# Editing a nanobody against a DUF600 protein

## The starting design

The starting design is a 113-residue nanobody (VHH), modelled against a DUF600 domain-containing protein from an unclassified Massilia.

Target sequence: MNQTMSEEFYQKIGSEALSWVEDYGGKMLVYAELDDGFIAASMVYESKTPGEATFKFCPSELQDVITSFWENWNKTAGNKTWKVLIYLINSDDFSIDLIYPDQIDPNETATDRRTRIFKSHFPSSRIDYSDPELDDDN

Starting nanobody: QVQLQESGGGLVQPGGSLRLSCAASGTILGLGRMGWYRQAPGKERELVASIAFTGRIEYAESVEGRFTISRDNVKNTLYLQMNSLKPEDTAMYYCRDDFYDSWGQGTQVTVSS

Predicted structure:
């Protein structure tokens, strides 16, 4: 994958993630963990109300973009397969951090790692972990 | 190497309109904050309008309400719609993308009777 193709994925991930949030306060983190045939992706974003943030599972559309990025990354000669994507949007800029298997603590569960990473990036926010899509009364 | 190309400048009467365009080849625009800047003879280059990666827009006070910045990701193009032009808007206009730390060559806008 050349530099221009990676840049297309950087744009697509950010645009897709931003399209799925309401009352956005200017900070968002997408966390995704991948393996062959598997993705677990979730996100936290701040509301416009200071000190409030919302957790949600990533919509399938966003998961598909991230999966496509991971697959195209793996097809590029010289690239090593990463395990975790951390995509941060903060102060109108983005950053990407890719975590490789040898950087993962084998004694930490994926859920604990995700929670630790969310808390480290949102230290002053109360994160609402309730999933409104799962709280439907039907 | 990133190459930015401004177009759409020209001579226009006061109260008129122009639309500036900024295109790039070989790269994706808008990964950083993109902006339009202007420089009149003997003046420092000043920010006119900018649009962030997230789509958040800022305008210089002198142009707010008259100018509109927009970005078309499909055409990979940044625009500046300039309405109600005044003689003090006369300047060379430049496009910039902060991700690449790159400037265009500029396009001249002249507002004169």
């Amino acid at each position: 994958m050349n530099q221009t193709m990676s840049e297309e994925f950087y744009q697509k991930i950010g645009s897709e993630a931003l399209s799925w949030v309401e009352d956005y306060g200017g900070k968002m983190l997408v966390y995704a963990e991948l393996d062959d045939g598997f993705i677990a992706a979730s996100m936290v974003y701040e509301s416009k109300t200071p000190g409030e943030a919302t957790f949600k599972f990533c919509p399938s559309e966003l998961q598909d973009v991230i999966t496509s990025f991971w697959e195209n990354w793996n097809k590029t000669a010289g690239n090593k397969t990463w395990k975790v994507l951390i995509y941060l949007i903060n102060s109108d800029d983005f950053s990407i951090d890719l975590i490789y298997p040898d950087q993962i603590d084998p004694n930490e569960t994926a859920t604990d790692r995700r929670t630790r990473i969310f808390k480290s990036h949102f230290p002053s926010s109360r994160i609402d972990y309730s999933d409104p899509e799962l709280d439907d009364d039907n | 190497q990133v190459q930015l190309q401004e177009s759409g400048g020209g001579l226009v009467q006061p109260g008129g309109s122009l639309r500036l365009s900024c295109a790039a080849s070989g790269t994706i625009l808008g990964l950083g904050r993109m902006g339009w800047y202007r420089q009149a003879p003997g003046k420092e280059r000043e920010l006119v309008a900018s649009i962030a990666f997230t789509g958040r827009i800022e305008y210089a006070e002198s142009v707010e309400g008259r100018f509109t910045i927009s970005r078309d990701n499909v055409k990979n193009t940044l625009y500046l719609q300039m309405n109600s032009l005044k003689p003090e808007d006369t300047a060379m206009y430049y496009c910039r993308d902060d991700f690449y730390d790159s400037w265009g060559q500029g396009t001249q806008v002249t507002v004169s009777s």

Every structure and every effect on binding described here is computed rather than measured. Numbering runs sequentially along each chain and follows no antibody scheme. Residues belong to the nanobody unless marked as the target's.

The nanobody sits across a helix and the neighbouring strands. In CDR1, I28 lies against target T4, E7 and E8, while L31 reaches target E7, Q11 and F94. Framework N73 also meets target Q11, and Y100 in CDR3 hydrogen-bonds to target E7.

In CDR2, F53 rests on target G14, I89 and F94, and T54 touches target L18. Several residues converge on the target's loop residue D92: A52 leans on it, T54 hydrogen-bonds to it, and R33 and R56 form salt bridges with it.

Each mutant is made from, and compared with, the best design so far, called the incumbent.

## L29I, L31F and T54Y

Together, L29I, L31F and T54Y appear highly detrimental to predicted binding. Beforehand, L29 grazes target Q11, L31 spans helix and strand, and T54 bonds to target D92. The mutant has no reliable placement. The two new rings may crowd the interface, but no single edit can be blamed, and the starting design stays.

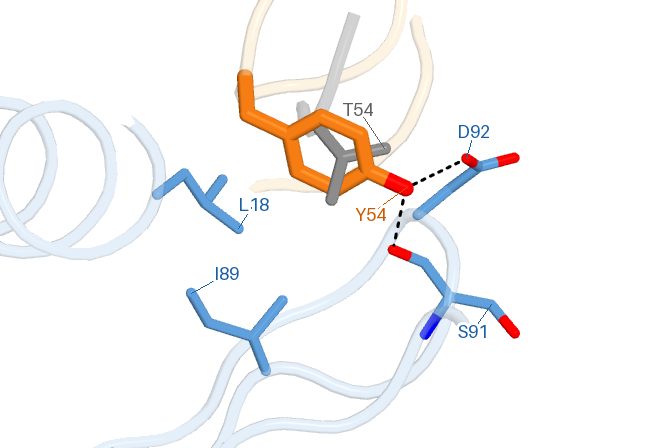
T54Y near target L18, I89, S91 and D92, with the old side chain gray, the new one orange and target residues blue. These views use one predicted model apiece and draw its polar contacts as dashes; the discussion ignores those that don't recur across predictions.

## T54I

With T54I in place, modelled binding is far weaker than for the incumbent. Isoleucine keeps threonine's branched shape and could plausibly still touch target L18, but it has no hydroxyl to offer target D92. No convincing complex emerges, which suggests that this hydrogen bond matters.

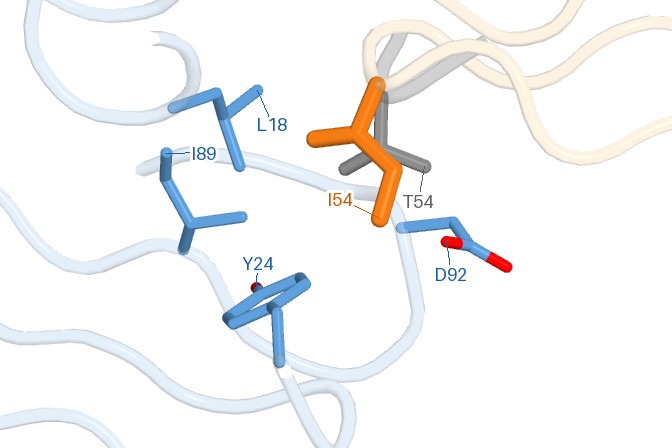
T54I superimposed on the incumbent's pose, with target L18, Y24, I89 and D92.

## G26R

Following G26R, the complex shows severely impaired predicted binding. G26 in CDR1 only brushes target T4, and the mutant cannot be placed with confidence, so contacts explain little. The loop may need glycine's small size or backbone freedom.

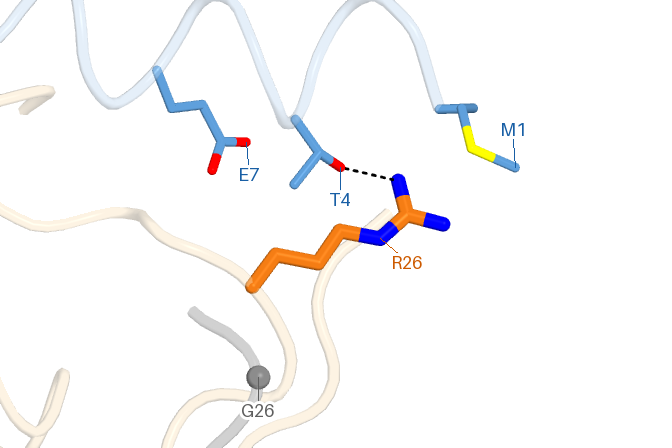
G26R beside target M1, T4 and E7.

## Y100F

It seems from the prediction that the Y100F mutant binds much less strongly than the incumbent. Y100 both rests against target E7 and hydrogen-bonds to it. Removing just the hydroxyl leaves the binding mode unresolved, so a ring alone is probably insufficient beside this carboxylate.

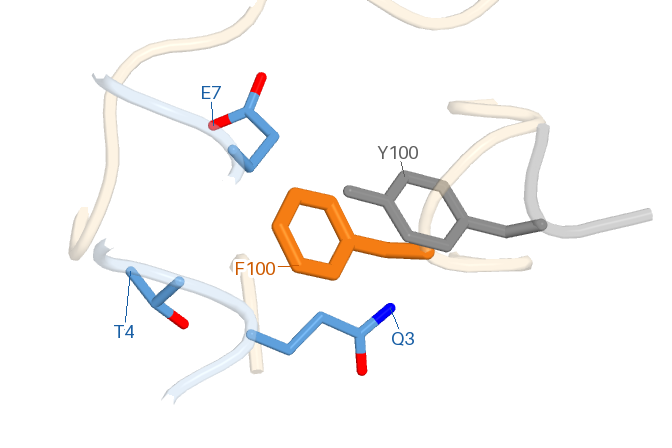
Y100F with target Q3, T4 and E7.

## Y100R

For Y100R, the model gives greatly impaired binding. Arginine could in principle replace tyrosine's hydrogen bond to target E7 with a salt bridge, yet no dependable arrangement is found. Opposite charge apparently cannot make up for the change from a ring to a long, flexible chain.

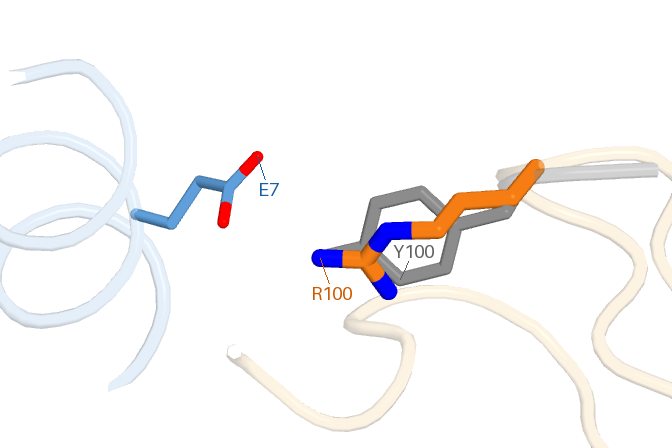
Y100R overlaid on the incumbent's pose near target E7.

## A52Y

A52Y appears beneficial to predicted binding, and this mutant becomes the incumbent. Like alanine, tyrosine sits against target D92, while R33 loses its salt bridge to that residue. The larger CDR2 side chain may cover the target loop more fully, although the contacts alone do not establish why it helps.

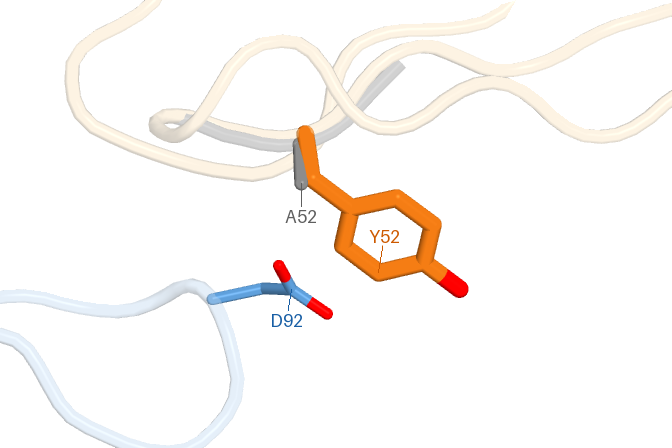
A52Y next to target D92.

## L31D

With L31D in place, computed binding is far weaker than for the incumbent. L31 now nestles among target E7, Y10, Q11 and F94, whereas the mutant finds no settled position. Aspartate probably takes hydrophobic surface away from the two aromatic rings and repels target E7.

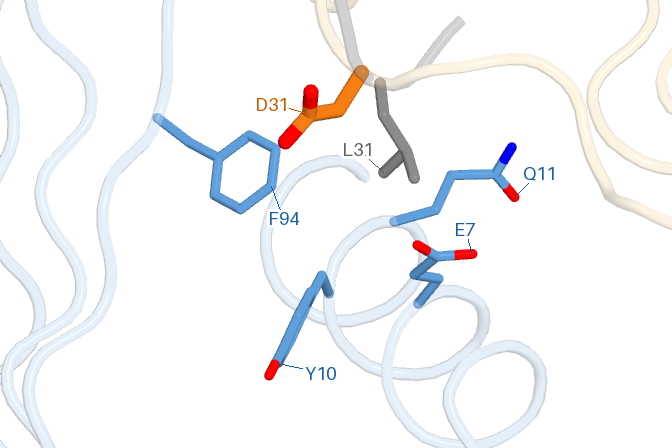
L31D set on the incumbent's pose among target E7, Y10, Q11 and F94.

## Y52N

Following Y52N, the modelled complex shows sharply impaired binding. Tyrosine's contact with target D92 gives way to an uncertain placement. Lost bulk cannot be the whole explanation, since the still smaller alanine supports a complex in the starting design.

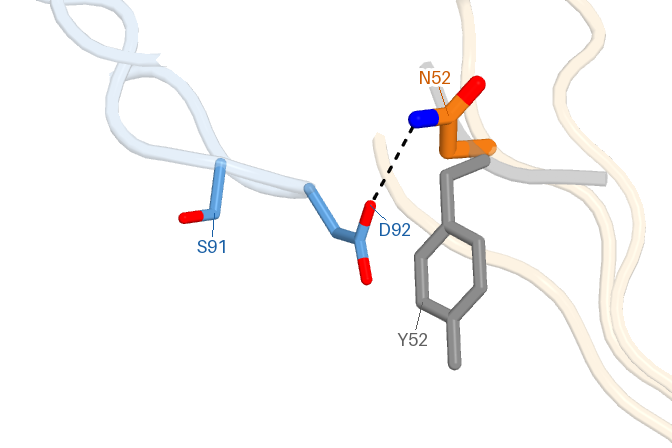
Y52N beside target S91 and D92.

## T27A, G30F and Y52Q

The mutant carrying T27A, G30F and Y52Q is predicted to bind more strongly than the incumbent, and all three edits carry forward. Position 27 has no consistent target contact before or after. F30 gains a glancing touch on target Q11, and Q52 takes over tyrosine's contact with target D92.

Elsewhere, a hydrogen bond from the G26 backbone to target T4 disappears, as does the contact between F53 and target G14. These changes do not explain the gain, and no one edit can take the credit.

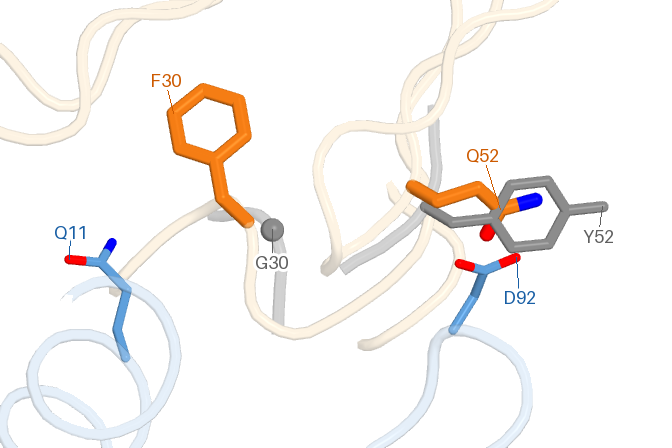
Y52Q and G30F with target Q11 and D92.

## Y100H

For Y100H, the model reports improved binding, making this the new incumbent. Histidine preserves the hydrogen bond to target E7. In addition, the I28 backbone now bonds to that glutamate, and F99 settles against target F94. Given the phenylalanine and arginine results, position 100 seems to favor a ring that can donate a hydrogen bond, and the smaller ring may let neighbouring residues approach the target.

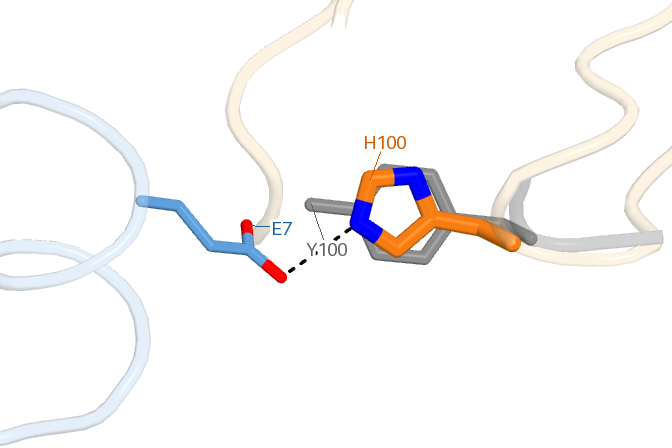
Y100H alongside target E7.

## L29G

L29G appears very damaging to predicted binding. L29 hydrogen-bonds to target Q11 through its backbone, which glycine could also do, yet the mutant has no trustworthy pose. Leucine may help hold CDR1 in the shape that presents this backbone.

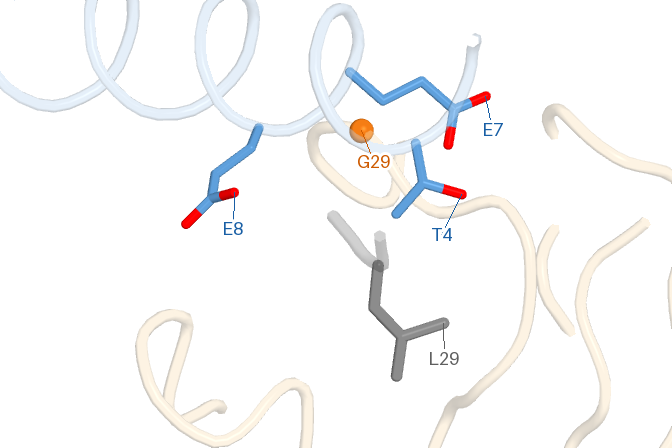
L29G superimposed on the incumbent's pose, with target T4, E7 and E8.

## I28S

With I28S in place, binding is expected to be weaker than for the incumbent. I28 lies along target T4, E7, E8 and Q11. Serine packs only against target E7, retaining the backbone hydrogen bond there. It adds a hydrogen bond to the backbone of target E8, and G26 regains its bond to target T4. These polar gains apparently do not repay the lost packing.

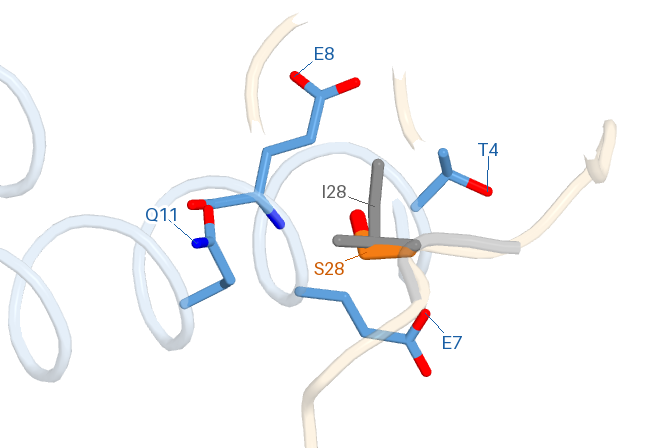
I28S with target T4, E7, E8 and Q11.

## F53V, T54Y and H100E

Following F53V, T54Y and H100E, predicted binding is heavily impaired, and the mutant has no well-defined pose. Valine offers less surface than F53 to target I89 and F94. Tyrosine replaces the compact threonine bonded to target D92, and glutamate puts a negative charge where histidine bonds to target E7. Each could hurt, but their effects cannot be separated.

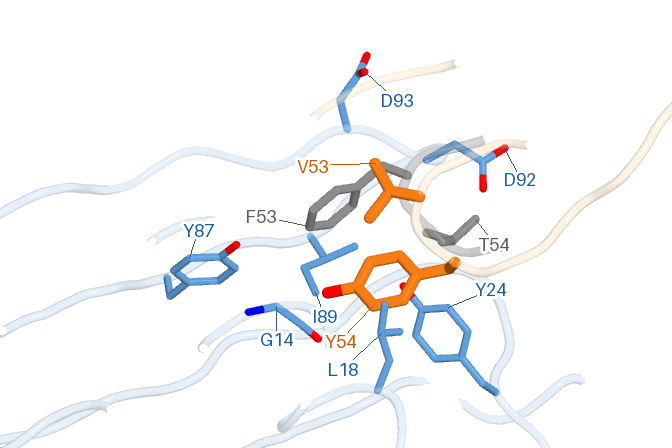
T54Y and F53V overlaid on the incumbent's pose, with target residues including L18, Y87, I89 and D92.

## L29R

In the model, the L29R mutant seems to bind far less strongly than the incumbent. Its placement is too uncertain to tell whether the backbone bond to target Q11 survives. Both glycine and arginine fare poorly here, which fits an indirect, loop-shaping role for leucine.

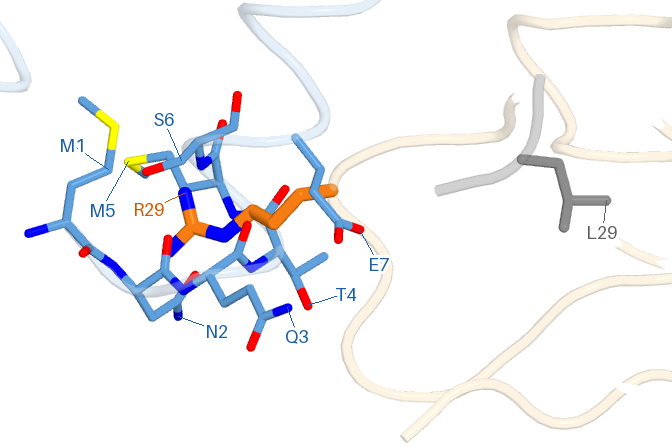
L29R set on the incumbent's pose beside target residues M1 through E7.

## L31R

For L31R, the computed result is greatly impaired binding. Leucine's contacts with target E7, Y10, Q11 and F94 give way to no credible complex, despite a possible salt bridge to target E7. With both charges disfavored, hydrophobic packing is the likely requirement.

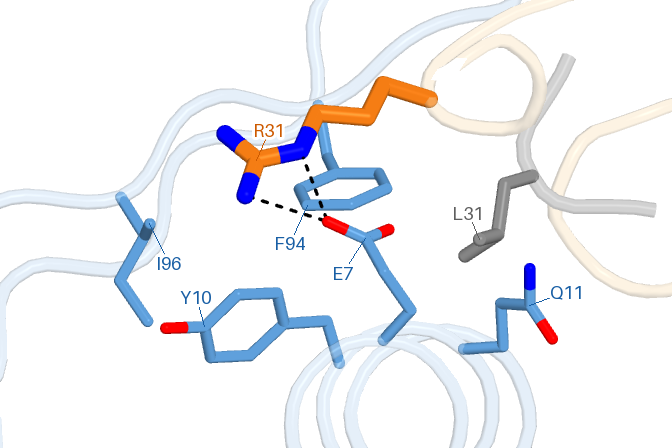
L31R among target E7, Y10, Q11, F94 and I96.

## F30Y

F30Y appears strongly detrimental to modelled binding. F30 only skims target Q11, yet one added hydroxyl leaves the nanobody without a reliable position. The contacts do not account for so large an effect.

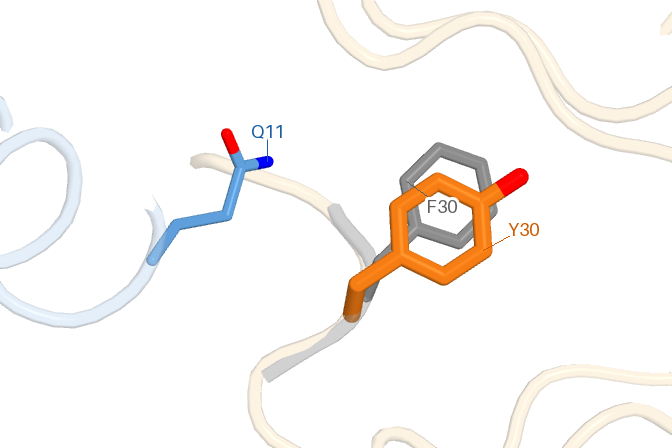
F30Y superimposed on the incumbent's pose near target Q11.

## I28N

With I28N in place, predicted binding is weaker than for the incumbent. Asparagine keeps the backbone bond to target E7 and still lies against target E7 and Q11, but gives up target T4 and E8. L29 also loses its backbone bond to target Q11. As with serine, a polar side chain seems to cover this helix less well than isoleucine.

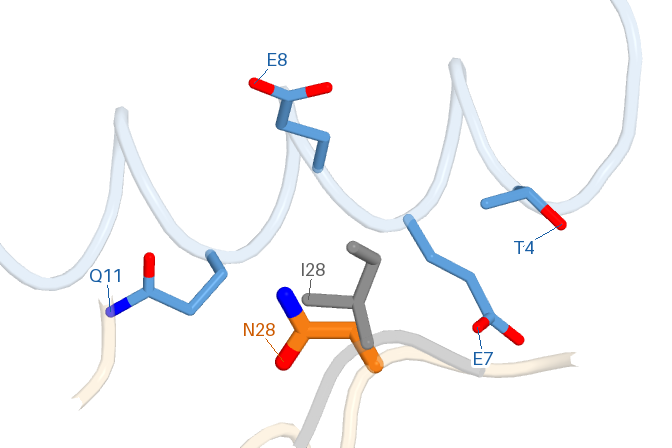
I28N with target T4, E7, E8 and Q11.

## The final design

The best design overall carries T27A, G30F, A52Q (by way of tyrosine) and Y100H. Its predicted binding is far better than that of the starting design, and its interface is modelled with moderate confidence.

Final nanobody: QVQLQESGGGLVQPGGSLRLSCAASGAILFLGRMGWYRQAPGKERELVASIQFTGRIEYAESVEGRFTISRDNVKNTLYLQMNSLKPEDTAMYYCRDDFHDSWGQGTQVTVSS

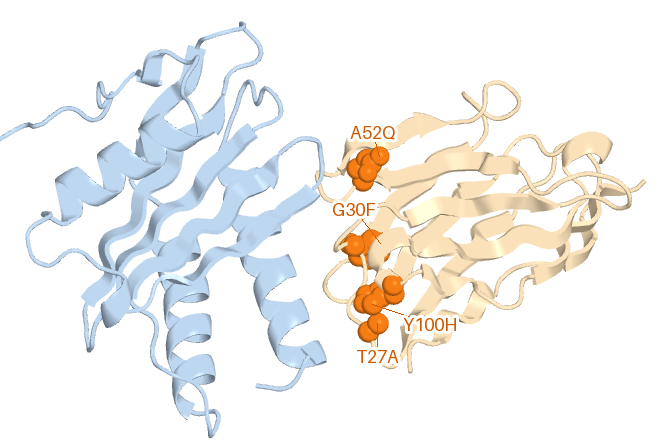
The whole final complex, with the target pale blue, the nanobody pale orange and side chains that differ from the start as orange spheres.

## What this target wants from a binder

Along the target helix, the predictions favor aliphatic side chains in CDR1: isoleucine at 28 to cover the helical face, and leucine at 31 to reach target Y10 and F94. They also favor keeping G26 and L29, perhaps for loop shape. Opposite target E7, position 100 does best with a hydrogen-bonding ring, with histidine ahead of tyrosine.

Around target D92, the favored design has a small hydroxyl-bearing residue at 54, a salt bridge from R56, and glutamine at 52, whose individual contribution is unknown. F53 and F99 supply aromatic packing on the target strands, though neither is tested alone.

The predictions argue against charge at 31, small polar residues at 28, glycine or arginine at 29, arginine at 26, and phenylalanine or arginine at 100. They also disfavor isoleucine at 54, asparagine at 52 and tyrosine at 30. Although the site is acidic, every added arginine lowers predicted binding, so close packing and well-placed hydrogen bonds look more useful than extra positive charge.